Biochemist: A tyrosine on a helix of the target, the putative bacterial septation protein SpoVG, sits amid the site this nanobody covers.

The target sequence is: MQITDIKIRRIYQDNRLRALVSLTLDGELAVHDIKVIEGPERLFVAMPSRRDDNGTFRDIVHPITSDMRQRVESQILAAYHAYIDALKSTRDIQPKEEAPAENAPAQEE

The starting nanobody, numbered sequentially along its chain, is: EVQLVESGGGLVQAGGSLRLFCAASGFTSSYSITAWLRQAPGKRREWVATIADNGYTDYADSVKDRFTISRDNAKNTVSLQMNSLKPEDTAIYFCARLDFTITGGSEDLFPYWGQGTQVTVSS

Here is the predicted structure of the unmutated complex.
């Protein structure tokens, strides 16, 4: 089972909850409400959960193998960091190449 | 296929307001980051404001509190409301867009650009 898409749906500032994430599995199944959370020593990924009748949160979707757990966490955290880096880089936007990246009008025939 | 088109530029007196629009067409994903930049005569292009598809916004210090970036997903447009305009805001304003994906990385941070719209603020 392959992770084929990861979308950062929302980001938060100054909050233990850092992001809401969606992933797509095998191009066919979407999982929403995955969370990136600041833990004591590192970020971690929490699967979608629902409060039961006892007030306890229970995951409604989760990996059942250690390999899938590791791939889900590592790929979501990588996507989160790449998204945050892209947002921070907007302050320093440069064209790829000064000459060819300019919005020049067509000037050659 | 894909296009970004800026509009709303013009001549305005100092203290006035303008609203710029960046219309996107041909894009298949709404998962994006859009930025406004400007280039004054004889100067390098400088960043003005950013909005992400999830509503995150950020502004250059020189325009903070005067400019507001916003998105209309139904019209596939990003706008820049510019209030309290000053002569130093005179520039060609460009919008740039990054469509973010997990495949292929993020090496092309802003590959899509509009042709620009002129804003002239007279004193």
């Amino acid at each position: 089972m392959q992770i084929t898409d990861i979308k950062i749906r929302r980001i938060y500032q100054d909050n233990r909850l850092r992001a809401l994430v969606s992933l797509t599995l095998d191009g066919e199944l979407a999982v929403h409400d995955i969370k990136v959370i600041e833990g004591p020593e590192r970020l971690f990924v929490a699967m979608p959960s629902r409060r039961d009748d006892n007030g306890t949160f229970r995951d409604i979707v989760h990996p059942i193998t250690s390999d899938m757990r590791q791939r889900v966490e590592s790929q979501i955290l990588a996507a989160y960091h790449a998204y945050i880096d892209a947002l921070k880089s907007t302050r320093d936007i440069q064209p790829k190449e000064e000459a060819p990246a300019e919005n020049a009008p067509a000037q050659e025939e | 296929e894909v296009q970004l088109v800026e509009s709303g530029g013009g001549l305005v007196q100092a203290g006035g307001s303008l609203r710029l629009f960046c219309a996107a067409s041909g894009f298949t994903s709404s998962y994006s980051i859009t930025a406004w930049l400007r280039q004054a005569p004889g100067k390098r292009r400088e960043w003005v404001a950013t909005i992400a598809d999830n509503g995150y916004t950020d502004y250059a210090d020189s325009v903070k509190d005067r400019f507001t970036i916003s998105r209309d997903n139904a019209k596939n447009t990003v706008s820049l409301q510019m209030n309290s305009l000053k002569p130093e805001d005179t520039a060609i304003y460009f919008c740039a867009r990054l469509d973010f994906t997990i495949t292929g990385g993020s090496e092309d941070l802003f590959p899509y650009w509009g042709q620009g719209t002129q804003v002239t603020v007279s004193s």

How do they meet?

Structural biologist: All the structures and binding effects here are computed rather than measured. That tyrosine, target Tyr83, touches all three binder CDR loops, including Ile33 in CDR1, Asn54 in CDR2 and Phe100 in CDR3. The loops also reach the target strand from Asp5 to Ile11, while the framework meets target Thr90, Arg91 and Ile93. Each variant is compared with the parent sequence, meaning the best design so far.

Biochemist: What does Asp108Thr do in CDR3?

Structural biologist: It outperforms the start in silico and becomes the parent sequence. The aspartate forms a salt bridge with target Lys96, whereas threonine has no lasting partner. The binder shifts, bringing its Glu107 against target Ala82 and drawing its Phe110 away from target Thr90 and Ile93. These contacts don't readily explain the gain.

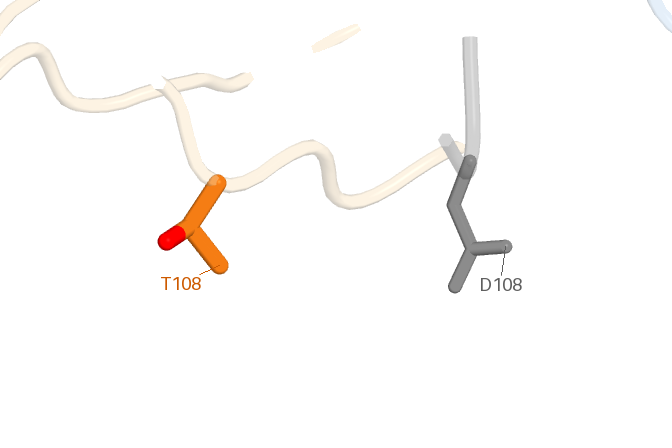
Asp108Thr, with the old binder laid onto the new pose, the old side chain gray and the new one orange; target residues, blue in close-ups, are too distant to appear. Here and below, any dashes link polar atoms that lie close in one sampled model; the text counts only contacts that most of the models share.

Biochemist: And Ala52Ser, in CDR2?

Structural biologist: Predicted binding is stronger, so it is kept. Alanine rests against target Tyr83, while serine only grazes Tyr83 and Leu87. As the pose adjusts, binder Tyr31 and Asn54 gain hydrogen bonds to the target backbone at Ile8 and Ile11, respectively. The benefit may come from this better alignment along the strand.

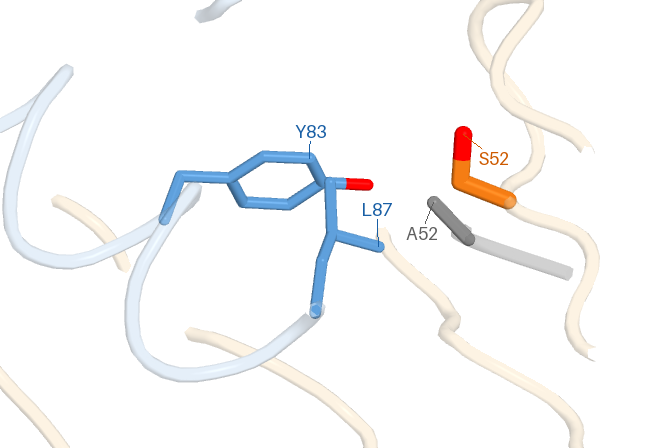
Ala52Ser beside target Tyr83 and Leu87.

Biochemist: How does Leu109Phe fare in CDR3?

Structural biologist: It underperforms in silico, and leucine stays. The ring reaches target Ala86, where leucine has no consistent contact. But the binder moves, separating its Leu37 from target Ile93 and its Ile102 from target Ile8. The added bulk seems to cost more packing than it supplies.

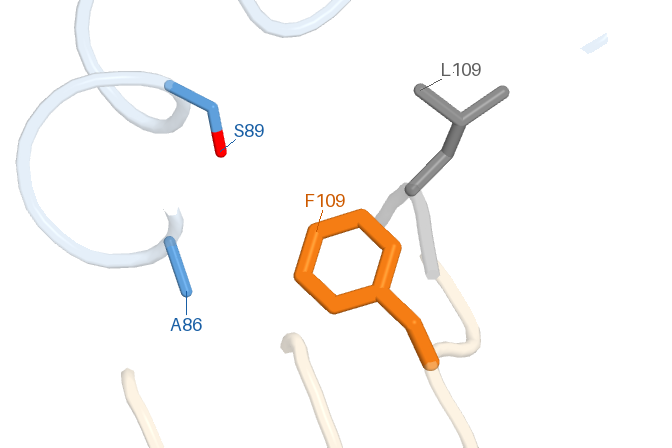
Leu109Phe near target Ala86 and Ser89, with the old binder laid onto the new pose.

Biochemist: What about its neighbor, Phe110Tyr?

Structural biologist: Predicted binding is essentially unchanged, so the parent sequence stands. Neither ring holds on to the target. A shift in pose gives binder Asp53 a hydrogen bond to target Tyr83 but takes binder Ile33 off that ring, among other exchanges that may cancel out.

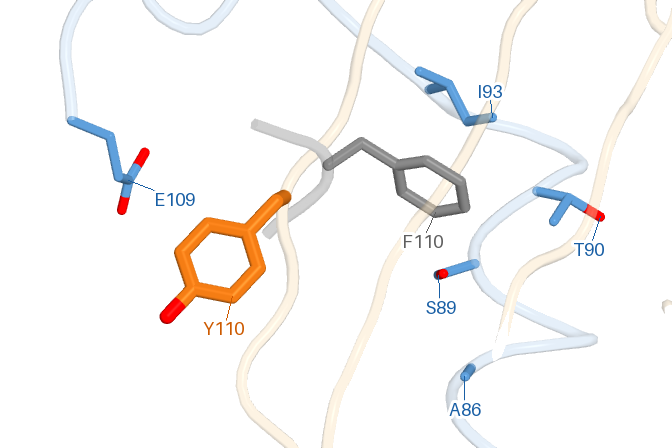
Phe110Tyr with target Ala86, Ser89, Thr90, Ile93 and Glu109.

Biochemist: Suppose Ser32Leu in CDR1 comes with Asp58Tyr in CDR2?

Structural biologist: The predicted effect is strongly negative, and both are dropped. In the parent sequence, Ser32 brushes target Tyr83 and Asp58 forms a salt bridge with target Arg91. The variant can't be placed reliably, so its contacts are unknown. Losing the charge pair is a plausible cause, though the larger leucine could also contribute.

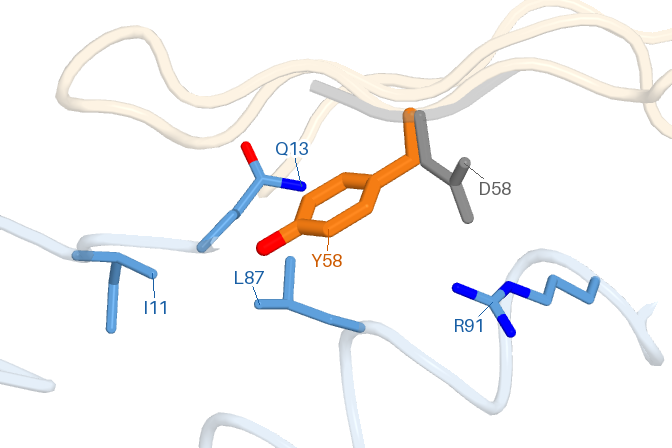
Asp58Tyr near target Ile11, Gln13, Leu87 and Arg91, with the variant laid onto the earlier design's pose.

Biochemist: What happens with Asn54Tyr and Tyr56Asp, both in CDR2?

Structural biologist: They are predicted to destabilize the complex severely, so neither is kept. Binder Asn54 hydrogen-bonds to target Tyr83 and the backbone of Ile8 and Ile11, while binder Tyr56 lies against target Ile11, Gln13 and Leu87. No trustworthy arrangement emerges for the variant. A bulky ring may disrupt the polar network, and a carboxylate would poorly suit the hydrophobic patch, but their effects can't be separated.

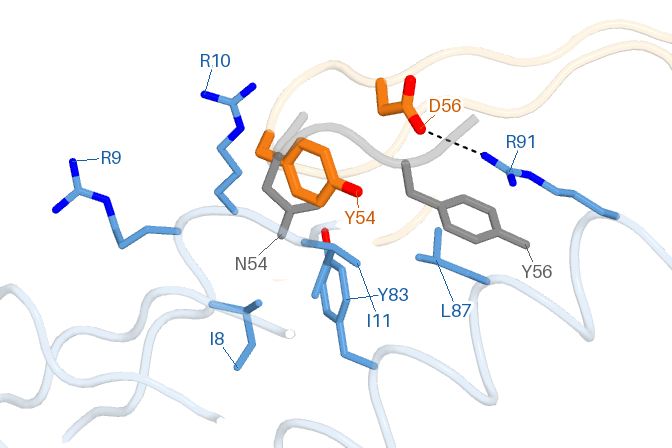
Asn54Tyr and Tyr56Asp with target Ile8, Arg9, Arg10, Ile11, Tyr83, Leu87 and Arg91.

Biochemist: And Thr57Ile in the same loop?

Structural biologist: It is expected to enhance affinity and joins the parent sequence. Either residue hydrogen-bonds to target Gln13 through its backbone, so that bond needs no hydroxyl. Elsewhere, binder Leu98 gains contact with target Thr90 and binder Glu107 with target Ala82, though some other packing goes. Any benefit looks indirect.

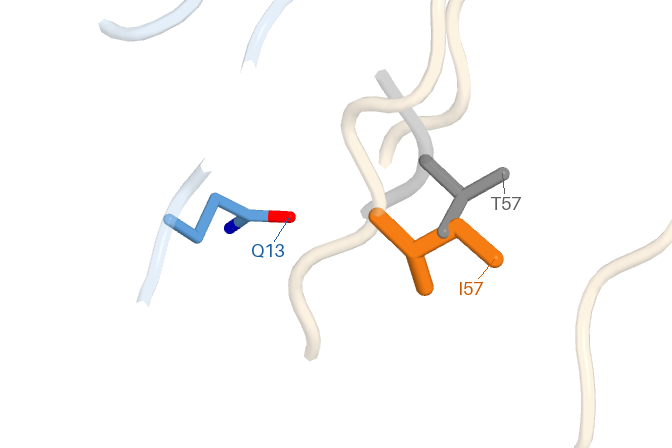
Thr57Ile beside target Gln13.

Biochemist: What of Tyr31Phe in CDR1 together with Asn54Leu?

Structural biologist: Predicted binding is weaker, and the pair is set aside. Both original side chains hydrogen-bond to the backbone of target Ile8, which neither replacement can do. Phenylalanine retains only contact with target Lys7. Leucine nestles between the strand and target Tyr83, preserving the main-chain bond to target Ile11. Packing apparently doesn't make up for the lost polar bonds, although neither mutation is isolated.

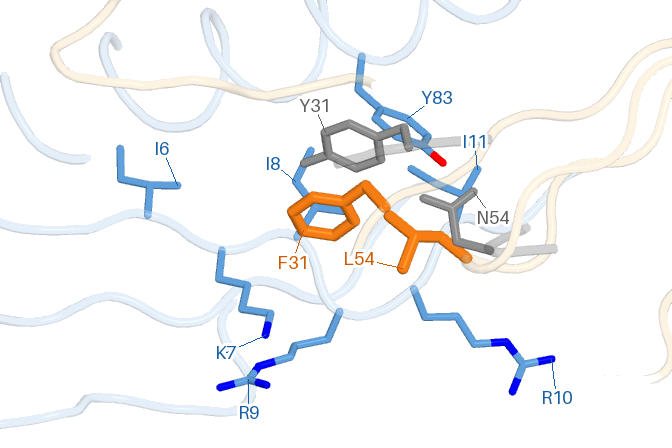
Asn54Leu and Tyr31Phe along target Ile6 through Ile11, with Tyr83.

Biochemist: How about Ile33Leu with Tyr56Leu?

Structural biologist: That variant underperforms by a wide margin in silico and is discarded. Binder residue 33 keeps target Leu87 but trades Tyr83 for Ala86 and Thr90. At binder position 56, leucine keeps target Ile11 and Leu87 but loses Gln13. Both replacements are hydrophobic, so shape or reach probably matters at one or both positions.

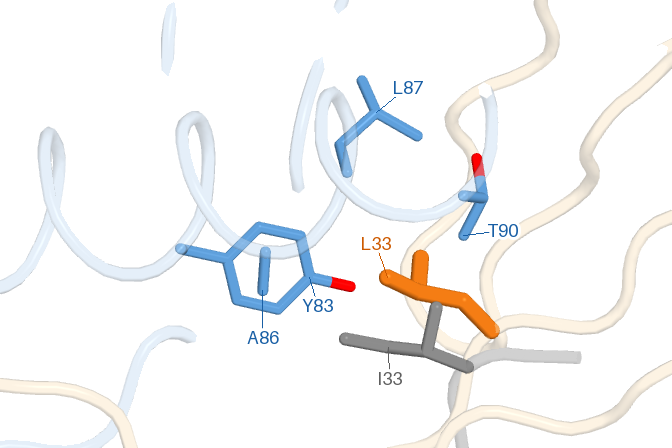
Ile33Leu among target Tyr83, Ala86, Leu87 and Thr90.

Biochemist: And Asp53Asn with Tyr56Trp, in CDR2?

Structural biologist: Together they are predicted to stabilize the complex, and both carry forward. Binder residue 53 only skims target Tyr83 in either form. Tryptophan gives up target Ile11, retains Gln13 and Leu87, and adds Ile84 and Lys88, while binder Tyr31 loses some packing along the strand. The broader ring may help by covering more of the helix, but removing the charge at 53 could matter too.

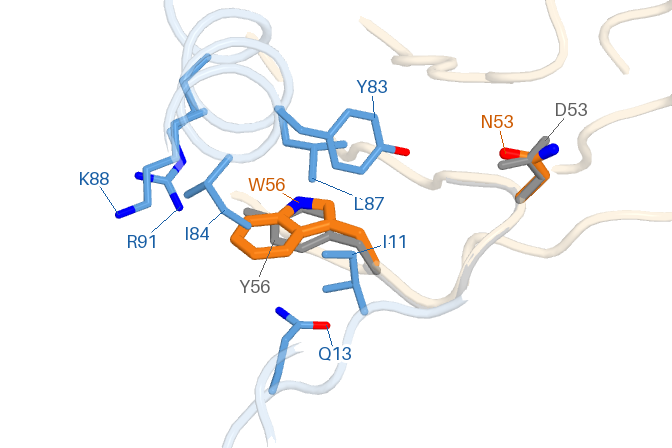
Tyr56Trp and Asp53Asn with target Ile11, Gln13, Tyr83, Ile84, Leu87, Lys88 and Arg91.

Biochemist: Back in CDR3, what does Leu98Tyr do?

Structural biologist: It is expected to reduce affinity, so leucine remains. Tyrosine keeps the contact with target Thr90 and extends to Ile93. However, binder Ala35 loses target Thr90, and binder Trp113 loses target Gln94. The larger ring may hold these other residues away from the target.

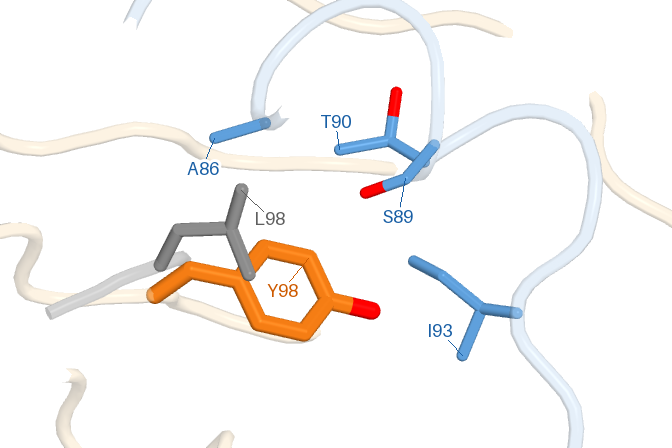
Leu98Tyr near target Ala86, Ser89, Thr90 and Ile93.

Biochemist: And Phe100Ile?

Structural biologist: The predicted effect is about neutral, and the parent sequence keeps phenylalanine. Its ring spans target Ala82, Tyr83 and Ala86, whereas isoleucine reaches only Tyr83. Binder Ile102 also moves onto that tyrosine, perhaps compensating. An aromatic ring seems dispensable here.

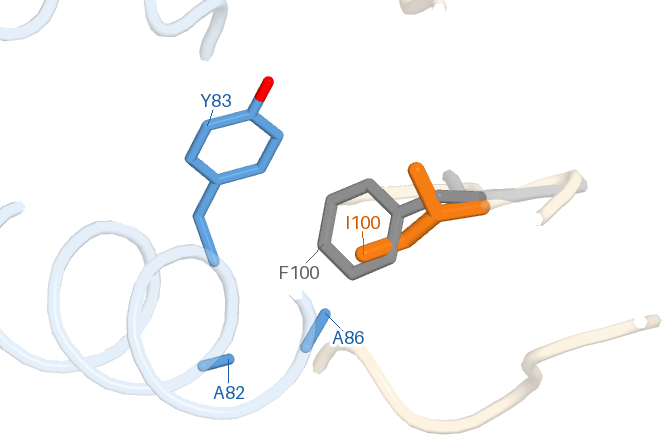
Phe100Ile facing target Ala82, Tyr83 and Ala86.

Biochemist: What comes of Asn54Glu plus Asp58Met?

Structural biologist: Predicted binding is much weaker, so both are rejected. Glutamate keeps hydrogen bonds with target Ile11 and Tyr83 but loses the one to the Ile8 backbone, plausibly because it lacks asparagine's side-chain donor. Methionine touches target Arg91 but can't form the salt bridge. Either loss could be responsible.

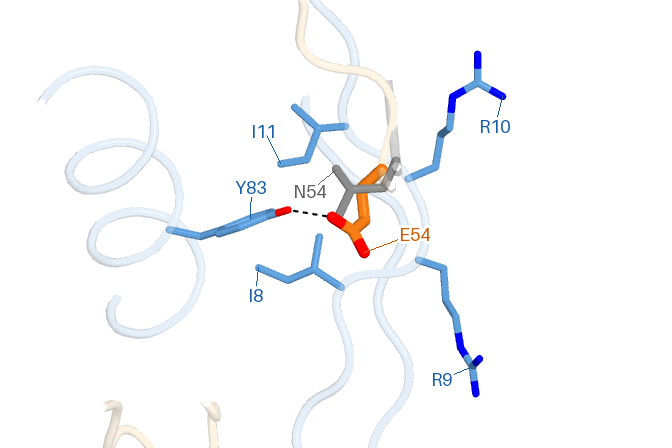
Asn54Glu with target Ile8, Arg9, Arg10, Ile11 and Tyr83.

Biochemist: How does Phe100Gln compare with the parent sequence?

Structural biologist: It underperforms badly in silico and isn't retained. Like isoleucine, glutamine keeps only target Tyr83, so losing Ala82 and Ala86 can't be the whole explanation. Here the pose also shifts, and binder Tyr31 loses its hold on target Ile8 and Tyr83. The contrast suggests that this position needs a nonpolar side chain.

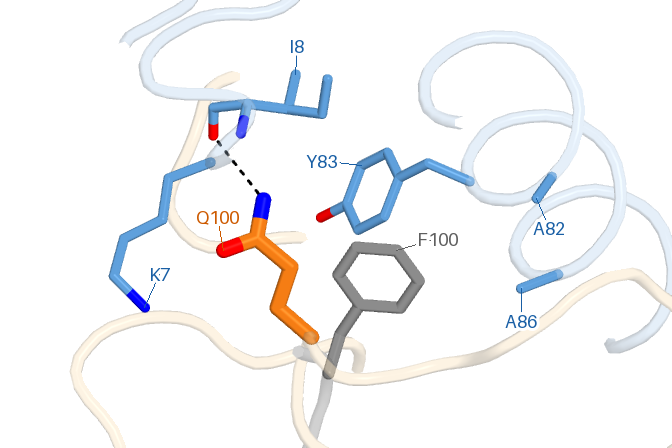
Phe100Gln with target Lys7, Ile8, Ala82, Tyr83 and Ala86.

Biochemist: What about Ile33Thr in CDR1?

Structural biologist: A large drop in affinity is expected, and isoleucine stays. Threonine still meets target Leu87 but no longer Tyr83. It shares isoleucine's branching, yet is shorter and more polar. The earlier leucine at this position also loses Tyr83, which suggests that reaching this ring is an important part of isoleucine's role.

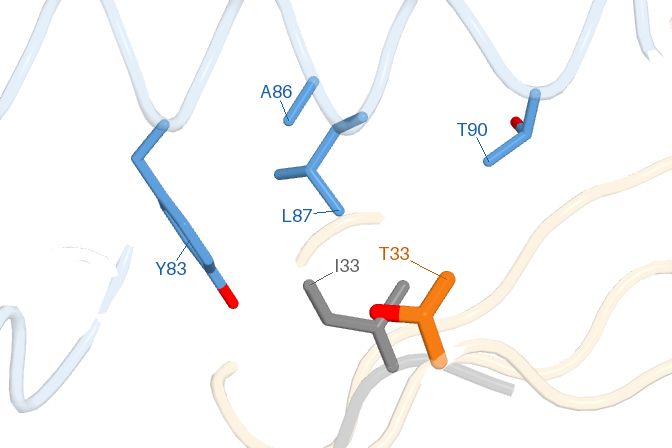
Ile33Thr beside target Tyr83, Ala86, Leu87 and Thr90.

Biochemist: And Gly55Arg in CDR2?

Structural biologist: It is predicted to destabilize the complex greatly, so glycine remains. Glycine sits just within reach of target Arg10, Ile11 and Gln13. Arginine presses against Arg10, bringing positive charges together. Despite added packing elsewhere, repulsion probably dominates, and the loop may also miss glycine's backbone freedom.

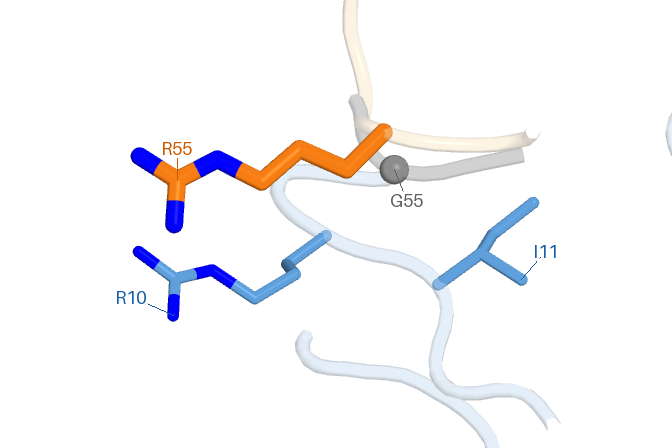
Gly55Arg next to target Arg10 and Ile11.

Biochemist: What does Thr50Ile do at the start of CDR2?

Structural biologist: The predicted effect is sharply negative, and it is dropped. Threonine both hydrogen-bonds to and rests against target Thr90. Isoleucine lacks the hydroxyl and makes only glancing contact with target Leu87, Thr90 and Arg91. The binder shifts, and its Ala35 and Trp47 also lose target Thr90. A small polar residue appears to fit best here.

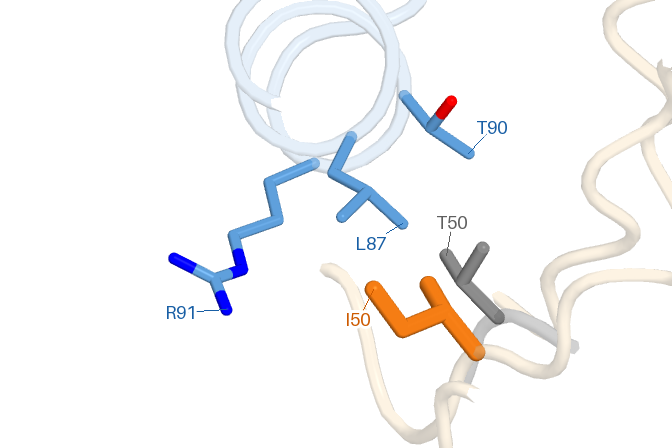
Thr50Ile with target Leu87, Thr90 and Arg91.

Biochemist: Which design comes out best overall?

Structural biologist: The one carrying Ala52Ser, Asp53Asn, Tyr56Trp, Thr57Ile and Asp108Thr. Its predicted binding is far stronger than the start's, and its interface is modelled with confidence.

Its sequence is: EVQLVESGGGLVQAGGSLRLFCAASGFTSSYSITAWLRQAPGKRREWVATISNNGWIDYADSVKDRFTISRDNAKNTVSLQMNSLKPEDTAIYFCARLDFTITGGSETLFPYWGQGTQVTVSS

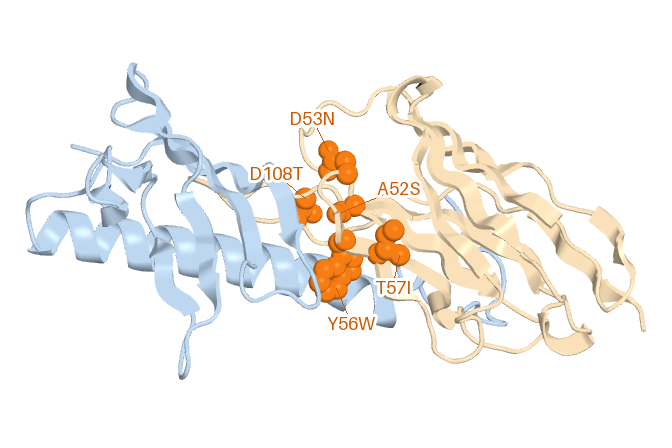
The whole final complex, with the target pale blue, the binder pale orange and side chains that differ from the start as orange spheres.

Biochemist: So what does this target want from a binder?

Structural biologist: The predictions favor well-fitted hydrophobic cover for the target helix around Tyr83 and Leu87. On the binder, that means isoleucine at 33, a nonpolar residue such as phenylalanine or isoleucine at 100, and a large aromatic at 56, where tryptophan is favored in combination with Asn53. Framework Leu37, Trp47 and Trp113 continue that cover along the target from Thr90 to Pro95.

They also favor specific polar partners. Binder Tyr31 and Asn54 bond to the target strand's backbone, binder Thr50 to target Thr90, and binder Asp58 pairs with target Arg91, though only Thr50 among these is changed on its own. Binder Ser52, Ile57 and Thr108 seem to help indirectly.

The predictions argue against a positive charge at binder position 55, beside target Arg10, against polar replacements at 33 or 100, and against swapping the leucines at 98 or 109 for rings, whose new contacts come with losses elsewhere.